The target here is a small ubiquitin-related modifier (SUMO), a small protein that cells attach to other proteins to change their behavior. The binder is a nanobody, a single antibody domain that reaches its target mainly through three loops, CDR1, CDR2 and CDR3.

Target sequence: MSNVYILHSLISPFFTLLLLFQEGVKTENDHINLKVAGQDGSVVQFKIKRHTPLSKLMKAYCERQGLSIRQIRFRFDGQPINETDTPAQLEMEDEDTIDVFQQQTGGFC

Starting binder sequence: QVQLQESGGGLVQAGGSLRLSCAASGTIHYISAWGWYRQAPGKEREFVATISSSGSTNYADSVKGRFTISRDNAKNTVYLQMNSLKPEDTAVYYCAVRYGPDKDVYPLQPYWGQGTQVTVSS

In silico complex, binder last:
């Protein structure tokens, strides 16, 4: 059973399907695109305004993936993302990646 | 988590009409866009219509003037009114929704429904 939902080839029929949805819906210019990468190799892309708290994105990711926010951690450039951090404050740019890790409770990961 | 339920598909004669519905349920925060897509046997899934949170609509050229997308935000439901149906409109029709916590953040990949069959006989 495959647990990878992200297309890995630009010529894949699944990649074409994702582009069709994007072409049919206008996108707002005041957002940037961020990638959220799981340890399983999965990637979920989000649009977010630069001054929006990243906690909203982290919550949306957990809801979409069926994960508990208390069981995972989010990092950008190796640093933990705090609840009130925004893309602007962390100087994130379009297509930047946030990494998702399992929560460690006193042990080695 | 959001669940999508399509309905309204079926068998219809060419020139006829159908109205598809897609209701979203579960934990719903903010729906930024709805879409309808279709997939005919042996073909790739193709765009049919979208409606944004502002009410802006977009249609594939093949359905302009015949299909109308609309929504009822109070019911979290999107509709596709399909008039003047042709045999080439035969396909499984899929509802898609772009949804997130609010208008400031949302995932790019939509949630998809299970699909409803539309068959147009000549």
């Amino acid at each position: 059973m495959s647990n990878v939902y992200i297309l890995h080839s630009l010529i894949s029929p699944f990649f074409t399907l994702l582009l069709l949805f994007q072409e049919g819906v206008k996108t707002e210019n005041d957002h940037i695109n961020l990638k959220v990468a799981g340890q399983d190799g999965s990637v979920v892309q989000f649009k977010i305004k630069r001054h929006t708290p990243l906690s909203k994105l982290m919550k949306a990711y957990c809801e979409r993936q069926g994960l508990s926010i208390r069981q995972i951690r989010f990092r950008f450039d190796g640093q933990p993302i705090n609840e009130t951090d925004t893309p602007a404050q962390l100087e994130m740019e379009d297509e930047d990646t946030i990494d998702v890790f399992q929560q460690q409770t006193g042990g080695f990961c | 988590q959001v669940q999508l339920q399509e309905s309204g598909g079926g068998l219809v004669q060419a020139g006829g009409s159908l109205r598809l519905s897609c209701a979203a349920s579960g934990t719903i925060h903010y729906i930024s866009a709805w879409g309808w897509y279709r997939q005919a046997p042996g073909k790739e899934r193709e765009f049919v219509a979208t409606i944004s949170s502002s009410g802006s609509t977009n249609y594939a050229d093949s359905v302009k003037g015949r299909f109308t997308i609309s929504r009822d935000n109070a019911k979290n439901t999107v509709y596709l009114q399909m008039n003047s149906l042709k045999p080439e409109d035969t396909a499984v029709y899929y509802c898609a929704v772009r949804y997130g916590p609010d208008k400031d953040v949302y995932p790019l990949q939509p949630y998809w429904g299970q699909g409803t069959q539309v068959t147009v006989s000549s």

Residues are numbered sequentially along each chain as shown, not by an antibody numbering scheme. Nothing described here was made or tested in a laboratory: the structures and the binding effects alike are computed predictions.

The site combines a strand, a helix and a greasy patch. In the starting model, the binder's long CDR3 ran beside the target strand from Gln45 to Lys49, with backbone hydrogen bonds from Asp104, Tyr106 and Leu108. CDR3 also reached the target's helical residues Lys56, Leu57, Ala60 and Arg64, while the binder's Tyr37 and Trp112 lay against the target's Leu20 and Leu17. The target's lysines and arginine make much of this surface positively charged, with Glu63 as a negative exception.

Each mutant below was built on the best design so far, called the incumbent, and compared with it.

## Tyr106 to Glu

Against the target, the Tyr106 to Glu mutant was predicted to perform on par with the starting design, which stayed the incumbent. Tyr106 sits in the middle of CDR3, where its ring rested on the target's Lys47 and its backbone paired with that same residue. Glu106 kept the backbone pairing but lost the side-chain packing. The pose also moved: Asp104 gained a salt bridge with Lys56 and Leu108 reached Phe46, while His29 and Tyr99 lost their hydrogen bonds to Glu63. The surviving backbone pairing may be why the edit was tolerated.

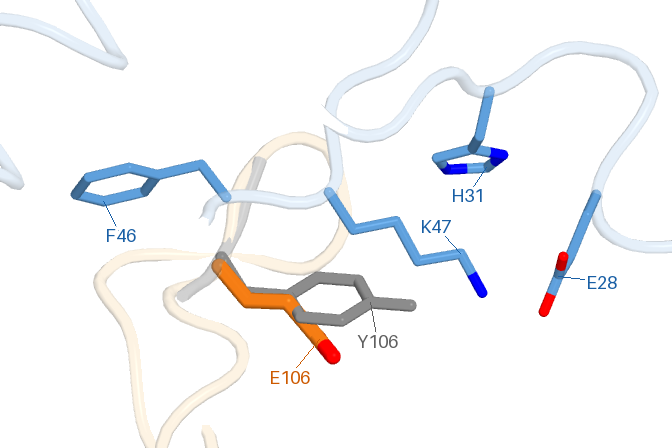
Tyr106 to Glu in close-up, with the old side chain in gray, the new one in orange and target residues Glu28, His31, Phe46 and Lys47 in blue. The close-ups each come from a single predicted structure, whose polar contacts are dashed; only those that persist from model to model count as bonds in the text.

## Gly35 to Phe with Asp102 to Tyr

Predicted binding of the target deteriorated sharply after this pair of edits, and neither was kept. Gly35, in CDR1, had no lasting contact with the target. Asp102, in CDR3, held a salt bridge with the target's Lys56. The double mutant gave no pose that could be trusted, so its new contacts can't be read. Tyrosine has no negative charge to offer Lys56, which may have hurt, but the test can't separate that loss from the effect of a bulky ring at position 35.

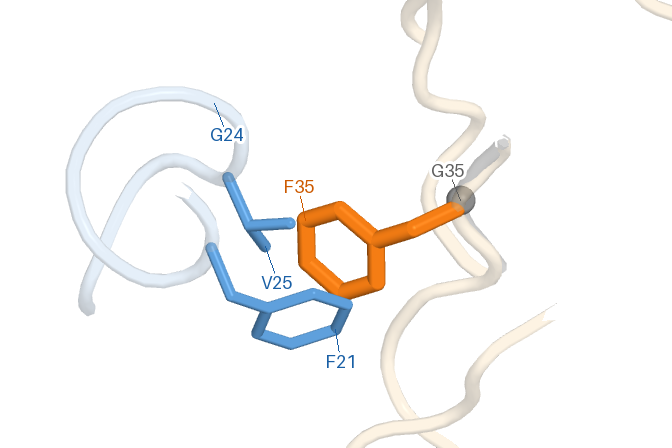
Gly35 to Phe, with the mutant laid onto the earlier design's pose, near target residues Phe21, Gly24 and Val25.

## Ala96 to Met

For the Ala96 to Met mutant, the predicted affinity held steady, and the incumbent stayed as it was. Ala96 lies near the start of CDR3, where its small side chain touched the target's Phe21. The longer Met96 lay against Glu23 instead. As the pose shifted, the binder's Tyr37 picked up Leu19 and Gln22, including a hydrogen bond to Gln22. A plausible reading is an even trade: the oily methionine left an aromatic neighbor for a charged one, while Tyr37 made up the difference.

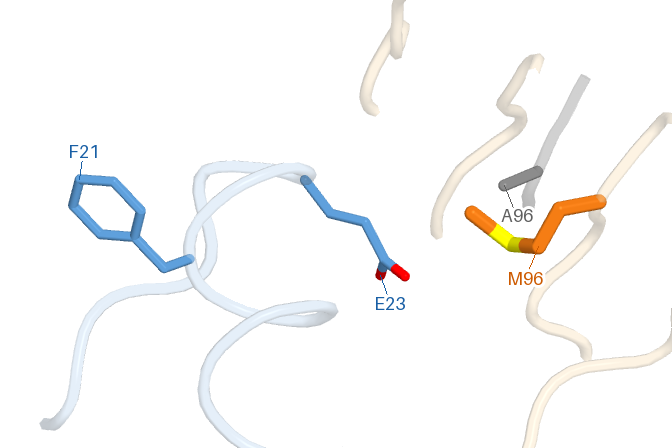
Ala96 to Met in close-up, with target residues Phe21 and Glu23.

## Tyr106 to Glu with Pro110 to Val

This mutant was predicted to bind far more weakly than the incumbent, so both edits were dropped. Tyr106 had its packing and backbone pairing at Lys47. Pro110, near the end of CDR3, touched the target's Phe21 and made a hydrogen bond to Arg64 through its backbone. Again no dependable pose emerged, so the contacts offer no explanation. The glutamate alone had been tolerated, which points suspicion at valine in place of Pro110, or at the combination. Proline is unusually rigid, and losing that rigidity may have unsettled the loop.

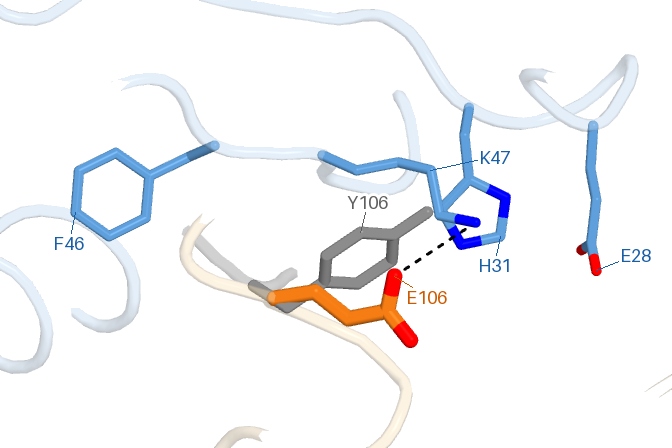
Tyr106 to Glu in the double mutant, with target residues Glu28, His31, Phe46 and Lys47.

## Pro107 to Ile with Gln109 to Asn

With these two edits introduced together, the models predicted tighter binding, and both were carried forward in a new incumbent. Pro107 had rested on the target's Phe46 and Arg64; Ile107 kept both and added Val44. Gln109 had offered only a backbone hydrogen bond to Arg64. Asn109 kept that bond, lay against Val44, and used its side chain to hydrogen-bond the backbone of Gln45. The pose shifted, and Leu108 gained Phe46. Greasy contact at 107 and a polar grip on the strand at 109 could each have helped, but the pair was tested as one, so neither earns sole credit.

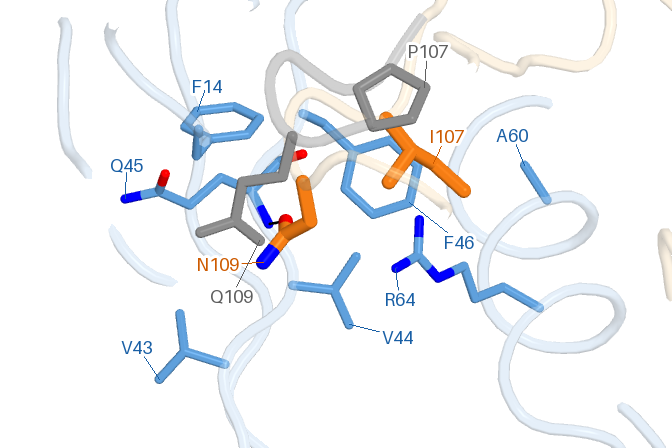
Pro107 to Ile and Gln109 to Asn, with the old binder laid onto the new pose, near target residues Phe14, Val43, Val44, Gln45, Phe46, Ala60 and Arg64.

## Ala33 to Pro

Against the target, the Ala33 to Pro mutant was predicted to perform on par with the incumbent, which was retained. Ala33 is in CDR1, and in the incumbent it rested against the target's Phe21. Pro33 made no lasting contact there. Since nothing else in the interface changed noticeably, that small patch of packing probably contributed little.

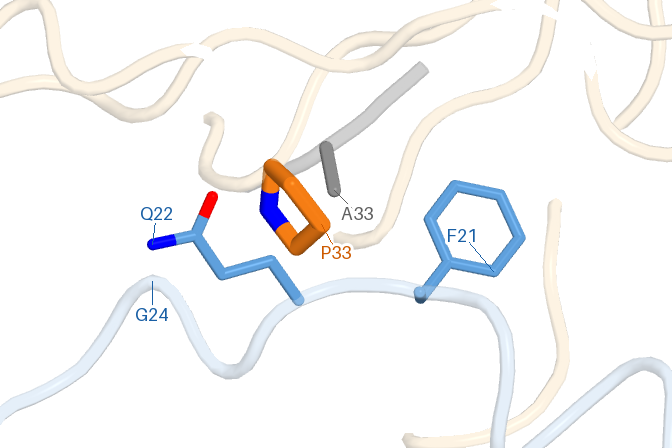
Ala33 to Pro in close-up, with target residues Phe21, Gln22 and Gly24.

## Ala33 to Thr

Predicted binding of the target deteriorated after this edit at the same CDR1 position, and alanine stayed. Thr33 actually touched more than Ala33 had, reaching Val25 as well as Phe21. But the pose shifted. Tyr37 exchanged Leu17 for Phe21, the binder's Arg45 moved onto Leu17, and Lys103 gained a backbone hydrogen bond to His31. In return, Leu108 lost Phe46 and Pro110 lost its backbone hydrogen bond to Arg64. The losses in CDR3 may have outweighed the local gain.

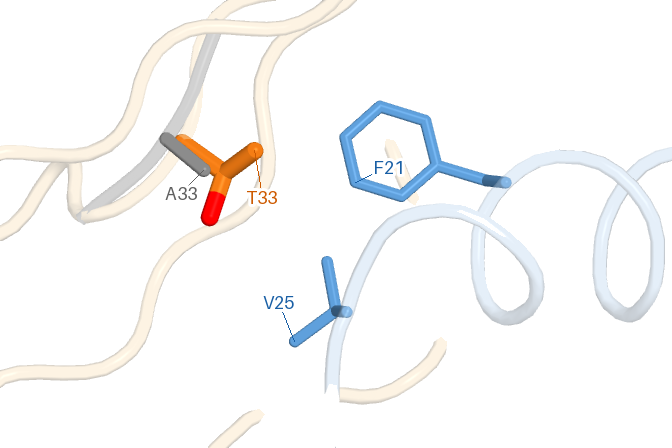
Ala33 to Thr, with the old binder laid onto the new pose, near target residues Phe21 and Val25.

## Leu108 to Ile with Pro110 to Phe

For this double mutant, the predicted affinity declined, and neither edit was kept. Ile108 reproduced every contact of Leu108: the backbone pairing with Gln45 and the packing on Gln45, Phe46 and Lys47. Phe110, however, only grazed Arg64, where Pro110 had made a backbone hydrogen bond. Ala33 also lost Phe21, and Tyr37 lost Leu17 and Leu20, while Lys103 gained a backbone hydrogen bond to His31. The contacts cast more doubt on the bulky phenylalanine than on the isoleucine, though the two were never separated.

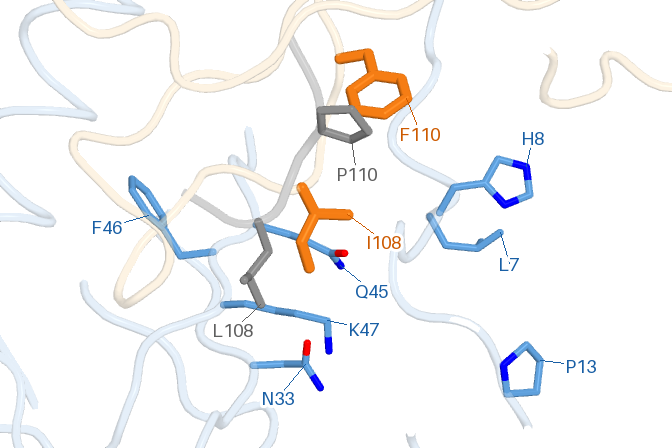
Leu108 to Ile and Pro110 to Phe in close-up, with target residues Leu7, His8, Pro13, Asn33, Gln45, Phe46 and Lys47.

## Val97 to Lys

This mutant was predicted to bind more weakly than the incumbent, so valine stayed. Position 97 is in CDR3 but had no lasting target contact before or after the edit. The changes came elsewhere, as the pose shifted: Tyr37 left Leu17 and Leu20 for Pro13, Phe47 of the binder settled on Thr16, and Pro101 lost Ala60. Swapping a greasy side chain for a long, charged one may have disturbed the loop itself.

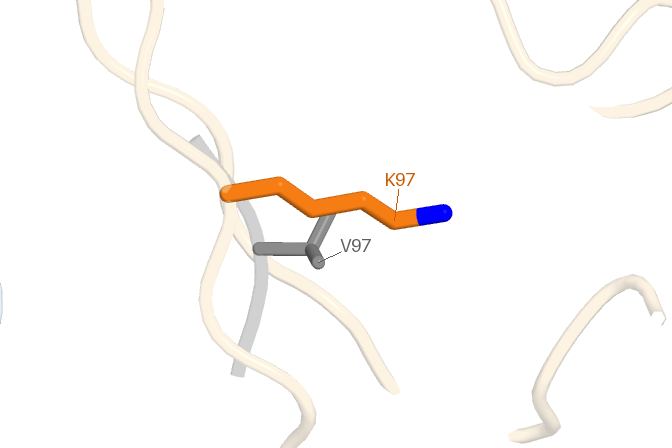
Val97 to Lys in close-up, where no target residue is near enough to be drawn.

## Val105 to Glu

With Val105 changed to Glu, the models predicted steady binding, and the incumbent was unchanged. Val105, in CDR3, had sat against the target's Phe46, Ile48, Lys56 and Leu57. Glu105 gave up much of that greasy contact but formed a salt bridge with Lys56 and hydrogen bonds to Thr52 and the backbone of Lys49. Tyr30 also gained contacts around Lys59, Ala60 and Glu63, whereas Asp104 lost its backbone pairing with Lys49 and Pro101 lost Ala60. A negative charge suits this lysine-rich corner, which probably offset the losses.

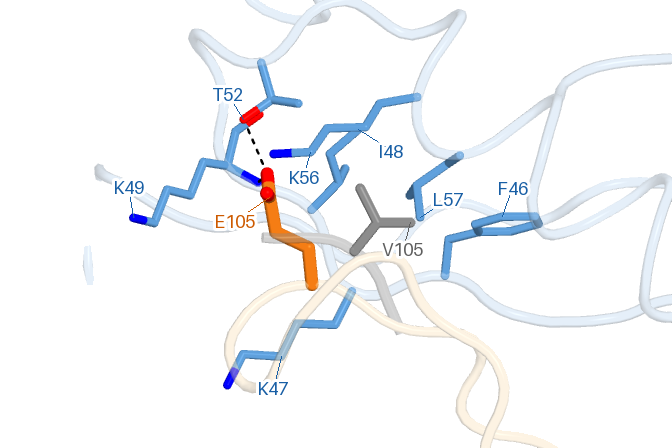
Val105 to Glu in close-up, with target residues Phe46, Lys47, Ile48, Lys49, Thr52, Lys56 and Leu57.

## Gly35 to Tyr

Against the target, the Gly35 to Tyr mutant was predicted to perform worse than the incumbent, and glycine was kept. Gly35 had merely brushed the target's Phe21, and Tyr35 did no more with Leu18. Meanwhile the pose moved, costing Ala33 its contact with Phe21 and Tyr37 its contacts with Leu17 and Leu20. Lys103 gained a backbone hydrogen bond to His31. The simplest inference is size: a large ring replaced a residue with no side chain, and the neighbors gave way.

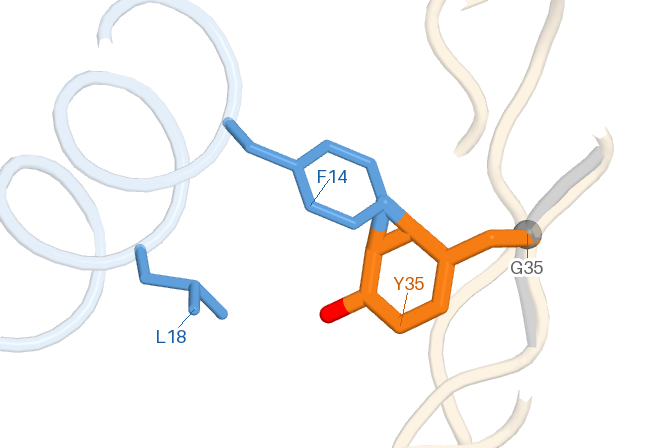
Gly35 to Tyr, with the old binder laid onto the new pose, near target residues Phe14 and Leu18.

## Ser32 to Asp

Predicted binding of the target improved by a large margin after this edit, and Asp32 joined Ile107 and Asn109 in a new incumbent. Yet position 32, in CDR1, had no lasting target contact with either residue. The visible changes were in CDR3, where Lys103 gained a backbone hydrogen bond to His31 but also came close to Lys49, a pairing of like charges that should not help. These contacts don't account for so large a gain. A general attraction between the new negative charge and the positive site is possible, but unproven.

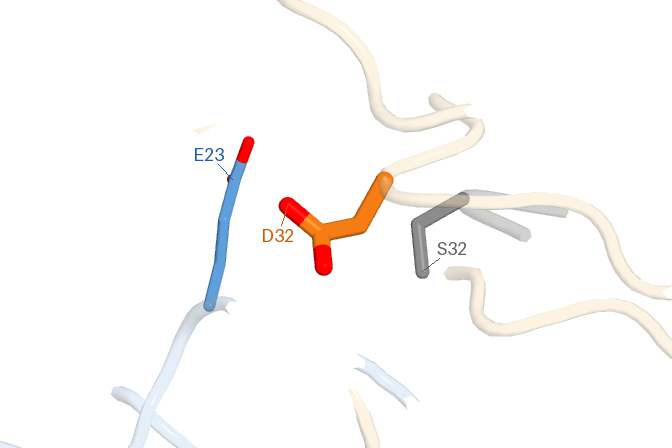
Ser32 to Asp in close-up, with target residue Glu23.

## Ser54 to Leu

For the Ser54 to Leu mutant, the predicted affinity held steady, and serine stayed. Position 54 is in CDR2, which took little part in this interface. Neither the small polar serine nor the larger, greasy leucine made a lasting contact, so a neutral result is unsurprising.

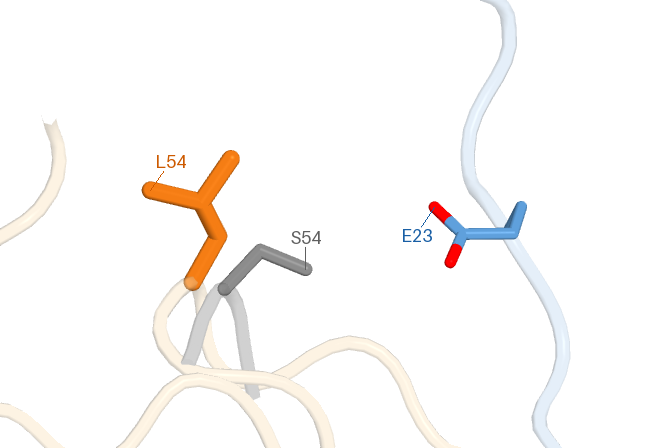
Ser54 to Leu in close-up, with target residue Glu23.

## Leu108 to Phe

This mutant was predicted to bind more weakly than the incumbent, so leucine was retained. Leu108 paired with the backbone of Gln45 and packed against Gln45, Phe46 and Lys47. Phe108 kept the pairing, added another with Phe21, and still rested on Lys47, but its packing on Gln45 and Phe46 was gone. The larger ring probably fit this spot less well than leucine.

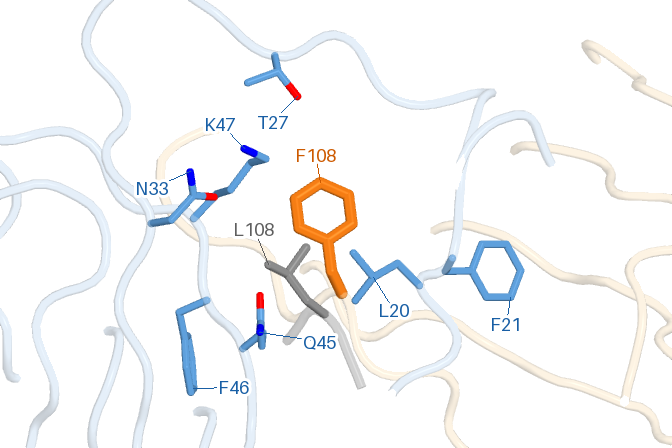
Leu108 to Phe in close-up, with target residues Leu20, Phe21, Thr27, Asn33, Gln45, Phe46 and Lys47.

## Ile107 to Ala

With Ile107 trimmed to Ala, the models predicted steady binding, and isoleucine stayed in the incumbent. Ala107 lost Val44 but still touched Phe46 and Arg64, and Tyr99 gained a hydrogen bond to Glu63. The extra reach of isoleucine therefore seems to matter less than its contact with Val44 might suggest.

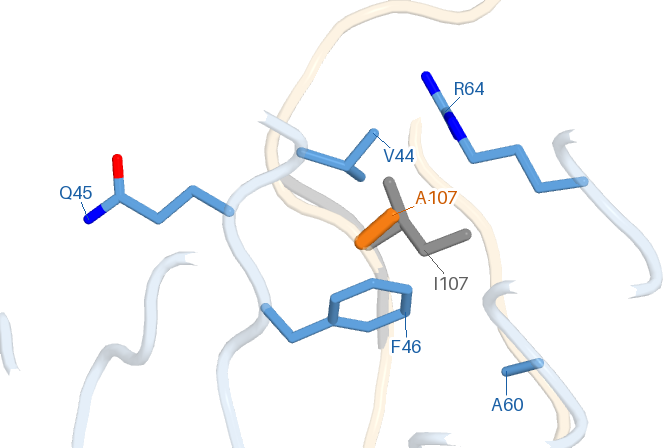
Ile107 to Ala in close-up, with target residues Val44, Gln45, Phe46, Ala60 and Arg64.

## Thr27 to Val

Against the target, the Thr27 to Val mutant was predicted to perform on par with the incumbent, and threonine was kept. Thr27, in CDR1, lightly touched Glu63, and Val27 did the same. The two side chains are similar in size, so threonine's hydroxyl was apparently not needed here.

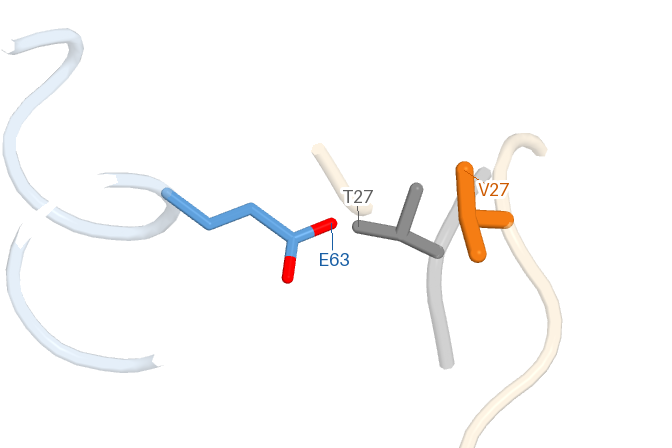
Thr27 to Val in close-up, with target residue Glu63.

## The final design, and what this target wants

The best design carried three edits, Ser32 to Asp, Pro107 to Ile and Gln109 to Asn, and was predicted to bind far better than the start.

Final binder sequence: QVQLQESGGGLVQAGGSLRLSCAASGTIHYIDAWGWYRQAPGKEREFVATISSSGSTNYADSVKGRFTISRDNAKNTVYLQMNSLKPEDTAVYYCAVRYGPDKDVYILNPYWGQGTQVTVSS

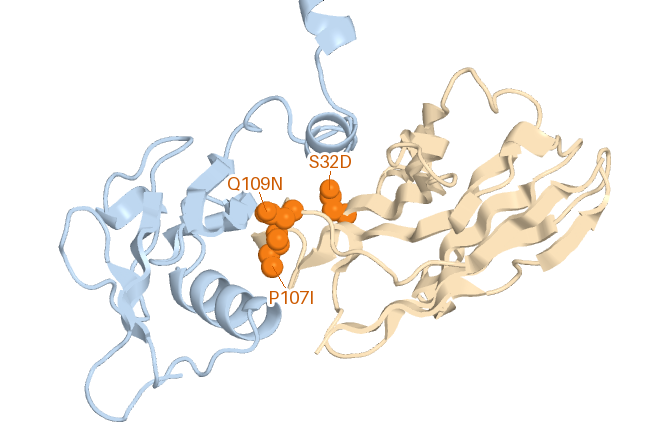
The whole final complex, with the target in pale blue, the binder in pale orange and the side chains that differ from the start as orange spheres.

The predictions favor a CDR3 that runs along the target strand and pairs with it through the backbone at 104, 106 and 108. Position 108 wants leucine: phenylalanine was predicted to be worse, and isoleucine was tried only alongside another edit. Position 106 tolerated glutamate on its own, so its backbone seems to matter more than its ring.

Negative charge suits the lysines. In the final model Asp102 bridges to Lys56 and Asp104 to Lys49, and Val105 could become glutamate without predicted loss. Asp102 is best left alone, although its only replacement came with a second edit. Asp32 brought the largest predicted gain, for reasons the contacts leave open.

At 109, asparagine can hydrogen-bond the strand's backbone, and at 107 a greasy residue works, with alanine about as good as isoleucine. How the two shared their joint gain is unknown.

As for what to avoid, bulky rings at Gly35 fared badly both times, once alone. Lysine at 97 and threonine at 33 were also predicted to weaken binding, though proline at 33 was not. Pro110 is safest kept, since both designs that replaced it lost ground, each with a second edit present. Positions 27 and 54 appear to matter little.